Interviewer: The target is a DUF503 domain-containing protein from an unclassified Fusibacter: MEEDLMTIAVMTVILYTPMCHDLKCKRRIVKSTKDKLSGHFNVSVAECDYHEDYHRALIGIAMIGSDARYLEAKIQTVINFLEKTVTVDFDIVEQTIEKW

The starting antibody Fv, numbered sequentially along each chain: VH: QVQLVQSGAEVKKPGSSVKVSCKASGGSFNVDAVSWVRQAPGQGLEWMGGIFFVRGVANYAQKFQGRVTITADESTSTAYMELSSLRSEDTAVYYCARRLPRGPRVRVLDVWGQGTMVTVSS VL: QSVLTQPPSVSGAPGQRVTISCTGGNSNSEGGNYVHWYQQLPGAAPKLLIYGNDQRPSGVPDRFSGSQSGTSASLAITGLQADDEADYYCQSSDVFKRIMFFGGGTQLTVL

The predicted pose of the binder on its target:
């Protein structure tokens, strides 16, 4: 029987910031989102695209575990957390779970 | 107001492919994501797949996996759907539709193209 | 695969109220998905009618309303008009599989 493998979950989230008129406004929202995620979960979080766009940001979220089903449940928990805590509209662009 | 304009009707033979385009009016970035939905004559709506422009990330309904390819050109705000190995049952109107930009639990199609009739006959 | 069940047809006379049910799309858990409704007039593309169970886009008359209770969603049309004769679809999604799916559609006839 194969040994358990390291499993990696990656999720990218688009944030919509139509109220922003400059990058400083958007960066504040992005930083708040990143800080909330890192403060509540054991995840790595980075802004991945739209760095020069005031009206949107792409956020990457990564986590590691030993069980794909467990990571699927954690992804749902992260999405629920975002829905409760982020003050702007967002959507999930990409979501993968891979055994390594 | 965003409008979605699709390419014209096509008549195809079985075994061939079709590629339908869907262009959004307005500037680039007004349309973040597009879905493709088809409707055979007298039948209901059937979601085929969708794409986010930002990374060209496409997802497909299981029924179409392996036969459909959805792509996008962010610079022209245009999405494409290519369906291969056409059969007579692929005769349908093919719609593109824009995602309303809401959270993950509000995945809804707020703006629809006019539809593209694809007829597959020998 | 998630399935949304709608009645194949409903009918009503002008001025009456009709409802169209959609079952199988909602969840009472934190992972629940919303139900959306589309109107398709004869020969036309679908049009968004109700989103997020009960939200009405600008330009949709308030005689169209949506509701959700338990695992069932409903579209209500009051003050029925001849122009309401159309097909109506509910739609939901699976957030983790990143797919969307429609109900089978309901044909509304105005007598």
């Amino acid at each position: 029987m194969e040994e358990d493998l390291m499993t990696i979950a990656v999720m990218t989230v688009i944030l919509y910031t139509p109220m922003c008129h400059d990058l400083k406004c958007k960066r504040r929202i992005v930083k708040s989102t990143k800080d909330k995620l890192s403060g509540h979960f054991n995840v790595s979080v980075a802004e991945c695209d739209y760095h020069e766009d005031y009206h949107r940001a792409l956020i990457g979220i990564a986590m590691i575990g030993s069980d794909a089903r467990y990571l699927e449940a954690k992804i749902q928990t992260v999405i629920n957390f975002l829905e409760k805590t982020v003050t702007v509209d967002f959507d999930i662009v990409e979501q993968t779970i891979e055994k390594w | 107001q965003v409008q979605l304009v699709q390419s014209g009707a096509e008549v195809k033979k079985p075994g061939s492919s079709v590629k339908v385009s869907c262009k959004a009016s307005g500037g680039s970035f007004n349309v973040d994501a597009v879905s493709w939905v088809r409707q055979a004559p007298g039948q209901g709506l059937e979601w085929m797949g969708g794409i986010f422009f930002v990374r060209g990330v496409a997802n497909y309904a299981q029924k179409f996996q392996g036969r459909v390819t959805i792509t996008a050109d962010e610079s022209t705000s245009t999405a494409y759907m290519e369906l291969s190995s056409l059969r007579s049952e692929d005769t349908a109107v093919y719609y593109c539709a824009r995602r309303l930009p809401r959270g993950p639990r509000v995945r809804v199609l707020d703006v629809w193209g006019q539809g593209t009739m694809v007829t597959v006959s020998s | 695969q998630s399935v949304l069940t709608q009645p194949p047809s409903v009918s009503g006379a002008p001025g009456q109220r009709v409802t169209i049910s959609c079952t199988g799309g909602n969840s009472n858990s934190e992972g629940g998905n919303y139900v959306h409704w589309y109107q398709q007039l004869p020969g036309a593309a679908p049009k968004l009618l109700i989103y997020g169970n009960d939200q009405r886009p600008s330009g949709v008359p308030d005689r169209f309303s949506g509701s959700q209770s338990g695992t069932s969603a409903s579209l209500a049309i009051t003050g029925l008009q001849a122009d309401d004769e159309a097909d109506y679809y509910c739609q939901s999604s699976d957030v983790f599989k990143r797919i969307m799916f429609f109900g089978g559609g309901t044909q509304l006839t105005v007598l």

Designer: All structures and outcomes here are computed predictions, with nothing measured.

Interviewer: In the first round, is heavy V54Y/P104E predicted to lose or gain affinity relative to the starting design?

Designer: It loses a great deal of predicted affinity. Heavy V54, in CDR-H2, rests against target Y50, L58 and V93, and heavy P104, in CDR-H3, against target I79, F90 and I92. The mutant has no reliable pose, so its contacts are uncertain. Added bulk or a charge on these largely hydrophobic patches could be responsible. The starting design remains the current lead.

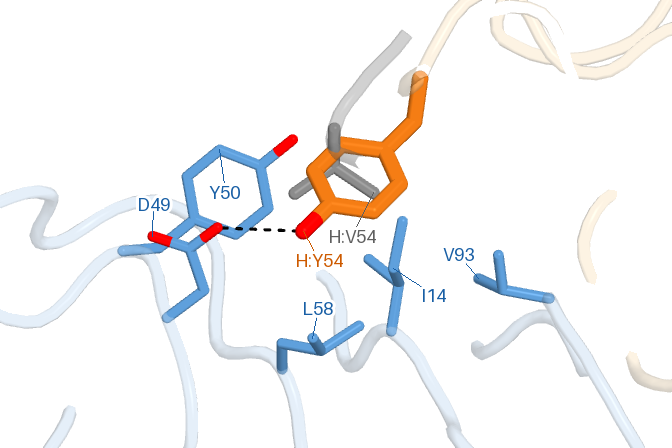
Heavy V54Y near target Y50, L58 and V93, with the old side chain gray, the new one orange and target residues blue. In every panel, a dashed line is a polar contact in that particular model; a bond that most other predictions lack is treated as absent in the text.

Interviewer: Does heavy P104K undermine what the current lead does well in the model?

Designer: Yes, it undermines predicted binding, so we drop it. Lysine finds no lasting contact to replace the proline's packing, and neighboring heavy R105 loses its hydrogen bond to target N80. A long, charged side chain seems ill suited to that nonpolar surface.

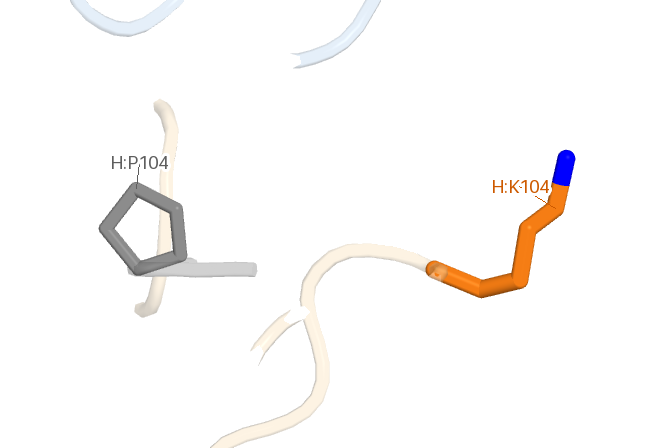
Heavy P104K, with the old binder laid onto the new pose and no target residue close enough to draw.

Interviewer: Does light E30S strengthen predicted binding?

Designer: No, modelled binding stays about the same. In CDR-L1, the glutamate only grazes target Q76, whereas serine sits against target N80 and hydrogen-bonds to it. However, heavy R105 loses its own bond to N80, and heavy V54 comes off target V93. The gains and losses may cancel, and the current lead stands.

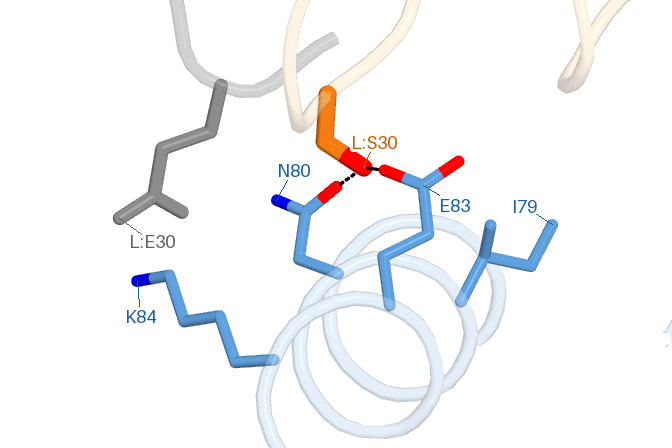
Light E30S near target I79, N80, E83 and K84.

Interviewer: Does heavy G103S with light G31N cost us anything in predicted binding?

Designer: No, the pair gains predicted binding and becomes the current lead. Heavy G103 makes a backbone hydrogen bond with target F90, while the serine only brushes target E83, F90 and D91. Heavy R102 now supplies the backbone bond to F90, and heavy P104 adds packing on target D91. Light position 31 has no consistent contact either way. The CDR-H3 loop may settle better, but neither mutation can be credited alone.

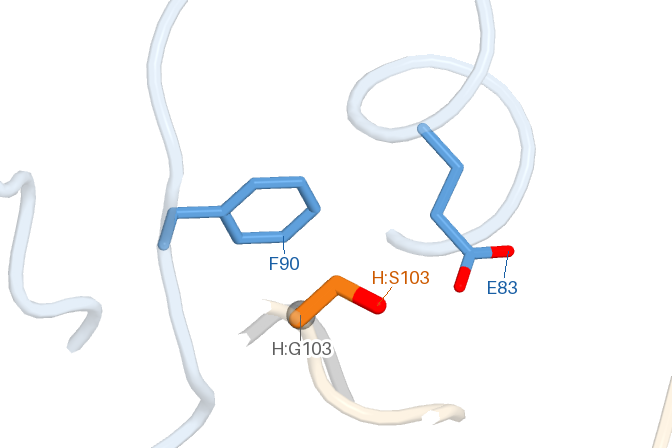
Heavy G103S beside target E83 and F90.

Interviewer: Does heavy V57Q lose or gain modelled affinity against the current lead?

Designer: Neither, by the prediction, so valine stays. This CDR-H2 residue lies against target V93 and E94, and glutamine keeps only E94. Meanwhile, heavy R55 picks up V93 and a salt bridge to E94, and heavy R102 pairs with target D89, which may compensate.

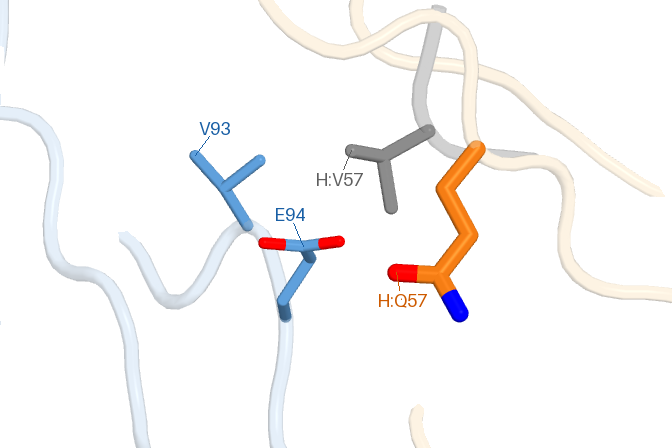
Heavy V57Q next to target V93 and E94.

Interviewer: Does heavy P104E, on its own, undermine the current lead's predicted binding?

Designer: Yes, predicted binding falls steeply, and we discard it. Proline nestles against target F90, D91 and I92, but glutamate hardly reaches target D89. The heavy R107 salt bridge to D91 and the heavy D32 hydrogen bond to target Y16 also disappear. A negative charge is probably unwelcome among hydrophobic residues flanked by aspartates. This mutation could explain the first round's loss, leaving heavy V54Y unjudged.

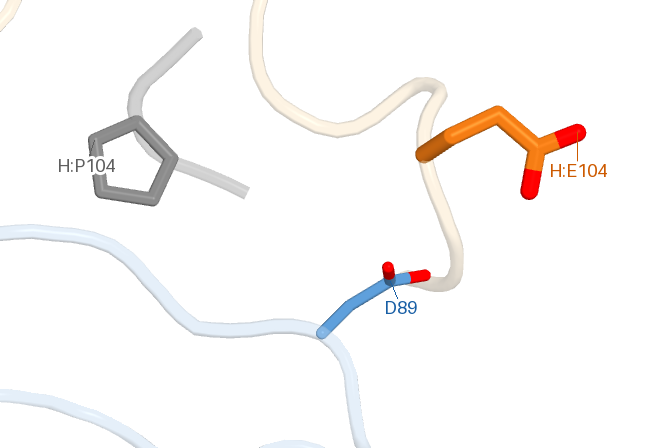
Heavy P104E near target D89, with the old binder laid onto the new pose.

Interviewer: Is heavy P101A expected to strengthen binding?

Designer: Yes, it strengthens predicted binding, and we carry it forward. This CDR-H3 proline leans on target Y16, whereas alanine packs against target D91. Heavy R102 gains packing and a salt bridge with target D89, and heavy R107 closes onto D91, although heavy F52 and V54 each give up a contact. Removing the ring plausibly lets the loop bring its arginines closer to those aspartates.

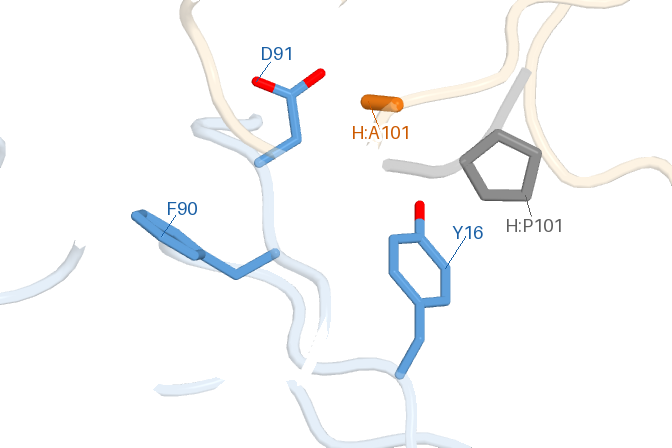
Heavy P101A with target Y16, F90 and D91.

Interviewer: Does heavy R55L cost us any computed binding?

Designer: Yes, predicted binding is lost, so arginine stays. In the current lead, this CDR-H2 residue forms a salt bridge with target D49 and a hydrogen bond to the backbone of target C48. Leucine's side chain can do neither and merely skims target T12 and L58. Some packing appears elsewhere, but apparently too little to replace those polar links.

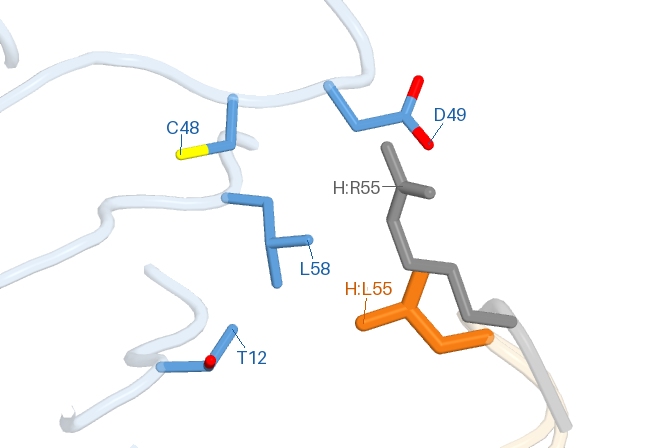
Heavy R55L near target T12, C48, D49 and L58.

Interviewer: Would you expect heavy A101K/R105Q to lose or gain affinity?

Designer: It loses heavily in the prediction, and neither mutation is kept. Lysine gives up the alanine's packing on target D91 and scarcely meets target D89, while heavy R102 loses its salt bridge there. Glutamine at heavy 105 still hydrogen-bonds to target N80 and lies against target E83, but without a charge it cannot keep the E83 salt bridge. Either change could account for the drop.

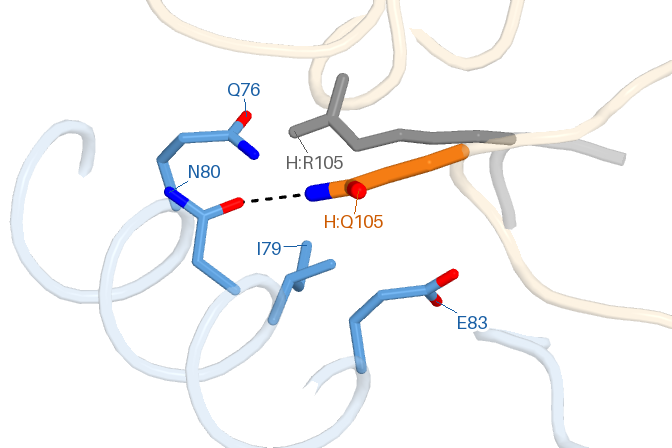
Heavy R105Q facing target Q76, I79, N80 and E83.

Interviewer: Does heavy R105Y undermine the current lead's modelled hold on the target?

Designer: Yes, it badly undermines predicted binding, and we leave it behind. Arginine engages the target helix through N80 and E83. Tyrosine loses both and makes only a glancing contact with target D89, and the backbone bond between heavy R102 and target F90 goes too. This single change suggests that a long, positive side chain helps anchor the loop.

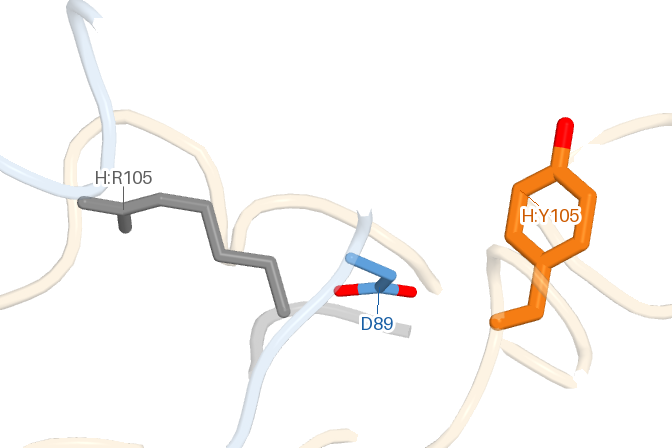
Heavy R105Y near target D89, with the old binder laid onto the new pose.

Interviewer: Does heavy P104W with light F96L strengthen binding in the model?

Designer: No, predicted binding gets much weaker, so the current lead is unchanged. Tryptophan keeps target I79, F90 and D91 and adds E83 and a backbone bond to F90, but loses I92. In CDR-L3, leucine trades the phenylalanine's packing on target I75 for Q76, retaining a backbone hydrogen bond to target Q95. Heavy D32 and R99 both lose hydrogen bonds to target Y16. The bulky tryptophan may displace its neighbors, though the pairing leaves that uncertain.

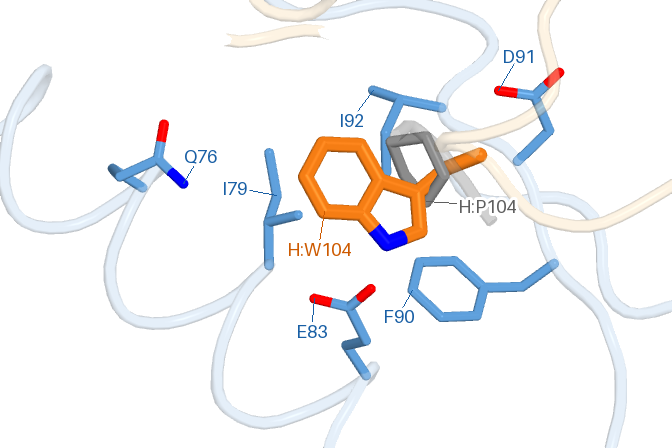
Heavy P104W among target I79, E83, F90, D91 and I92.

Interviewer: Is heavy F52T/P104A predicted to cost us any binding?

Designer: Yes, the predicted loss is large, and we drop both. Heavy F52, in CDR-H2, covers target I92 and V93, while threonine holds no regular contact. Alanine at heavy 104 keeps only I92 of the proline's four partners. Both mutations remove hydrophobic packing from the same target strand, a likely cause, but their shares can't be separated.

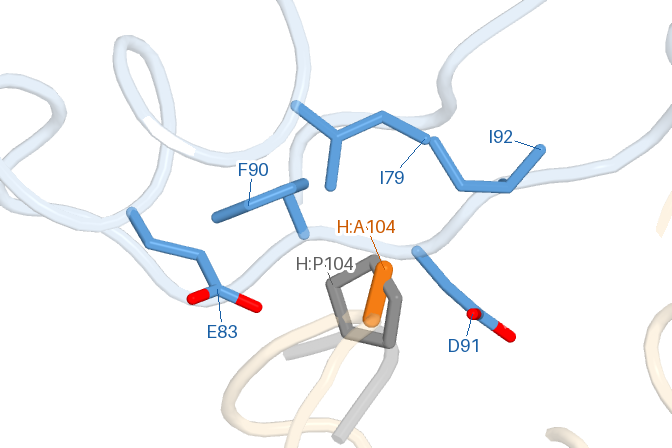
Heavy P104A near target I79, E83, F90, D91 and I92.

Interviewer: Does heavy R105Q with light V95Q lose or gain predicted affinity?

Designer: Predicted affinity drops sharply, so the current lead stays. Heavy Q105 touches target I79 and hydrogen-bonds to target N80 and E83, but the salt bridge is gone. Light Q95, in CDR-L3, keeps the valine's packing on I79 and adds a hydrogen bond to target Q95. Every variant so far that lacks heavy R105 fares far worse, which points to its charge, though the light mutation may contribute.

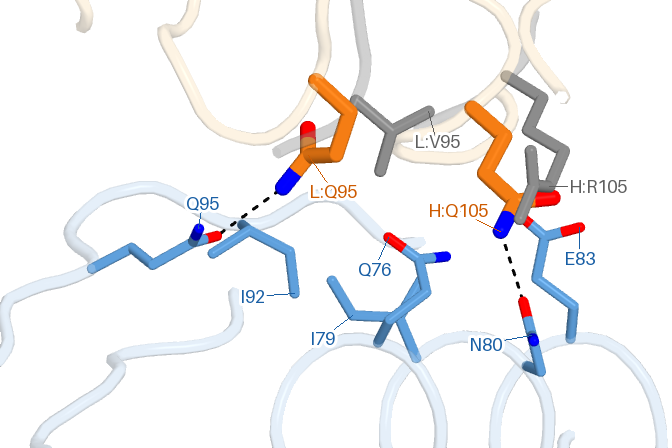
Heavy R105Q and light V95Q with target I79, N80, E83 and Q95.

Interviewer: Does heavy G56S with light F96L undermine the current lead's computed binding?

Designer: No, it builds on it in the prediction, and this pair becomes the current lead. Heavy position 56, in CDR-H2, has no stable target contact as glycine or serine. The leucine exchanges packing on target I75 and the backbone bond to target Q95 for faint contacts with these and target E72, Q76, I79 and I92. The contacts don't explain the gain, and neither mutation is isolated. Still, leucine's presence here makes heavy P104W the likelier culprit in their earlier pairing.

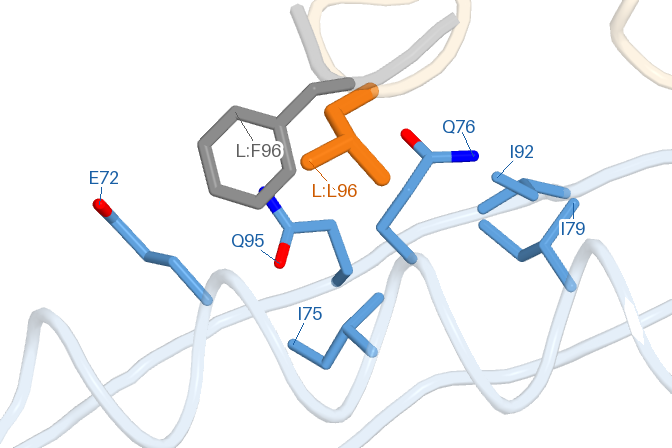
Light F96L surrounded by target E72, I75, Q76, I79, I92 and Q95.

Interviewer: Does heavy S103T/P104G strengthen modelled binding?

Designer: No, predicted binding stays about the same, and the pair isn't adopted. In the current lead, heavy S103 hydrogen-bonds to target E83 and the backbone of target F90. Threonine instead makes a backbone hydrogen bond to target D89. Glycine gives up all the proline's packing but bonds through its backbone to E83, while heavy D32 gains a salt bridge to target R56. So proline is replaceable in this combination, perhaps because a more flexible loop finds another fit.

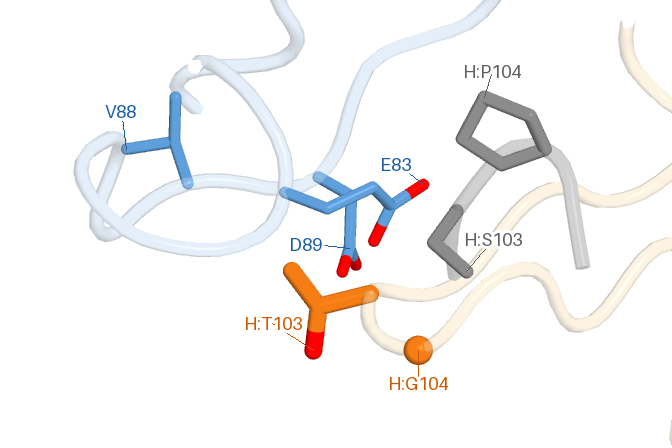
Heavy S103T/P104G near target E83, V88 and D89, with the old binder laid onto the new pose.

Interviewer: Which design comes out best overall?

Designer: The one carrying heavy G56S/P101A/G103S and light G31N/F96L. It is predicted to bind far better than the start, with a confidently modelled interface.

Its sequence is: VH: QVQLVQSGAEVKKPGSSVKVSCKASGGSFNVDAVSWVRQAPGQGLEWMGGIFFVRSVANYAQKFQGRVTITADESTSTAYMELSSLRSEDTAVYYCARRLARSPRVRVLDVWGQGTMVTVSS VL: QSVLTQPPSVSGAPGQRVTISCTGGNSNSENGNYVHWYQQLPGAAPKLLIYGNDQRPSGVPDRFSGSQSGTSASLAITGLQADDEADYYCQSSDVLKRIMFFGGGTQLTVL

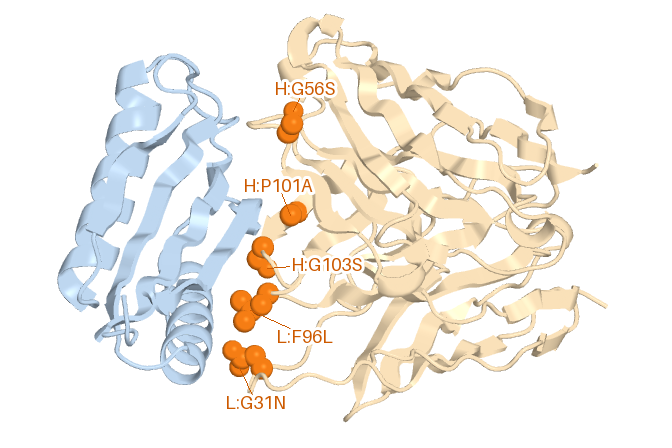
The final complex, with the target pale blue, the binder pale orange and side chains that differ from the start as orange spheres.

Interviewer: What does this target want from a binder?

Designer: The predictions favor a CDR-H3 that meets the target's acidic residues with arginines: heavy R99 and R107 at D91, heavy R102 at D89, and heavy R105 at E83 and N80. Within that loop, they favor a small alanine at heavy 101, backbone bonds from heavy R102 and S103 to target F90, and a compact proline at heavy 104 against target I79, F90 and I92.

Around it, hydrophobic heavy F52, V54 and V57 cover target Y50, L58, I92 and V93, and light V95 covers target I79. Heavy D32 hydrogen-bonds to target Y16, and light R98 to the backbone of target V93. Arginine is also favored over leucine at heavy 55, although its partners vary between models.

The predictions argue against either charge at heavy 104 and against replacing heavy R105. With less certainty, since these changes come in pairs, they also disfavor tryptophan at heavy 104 and shrinking heavy F52.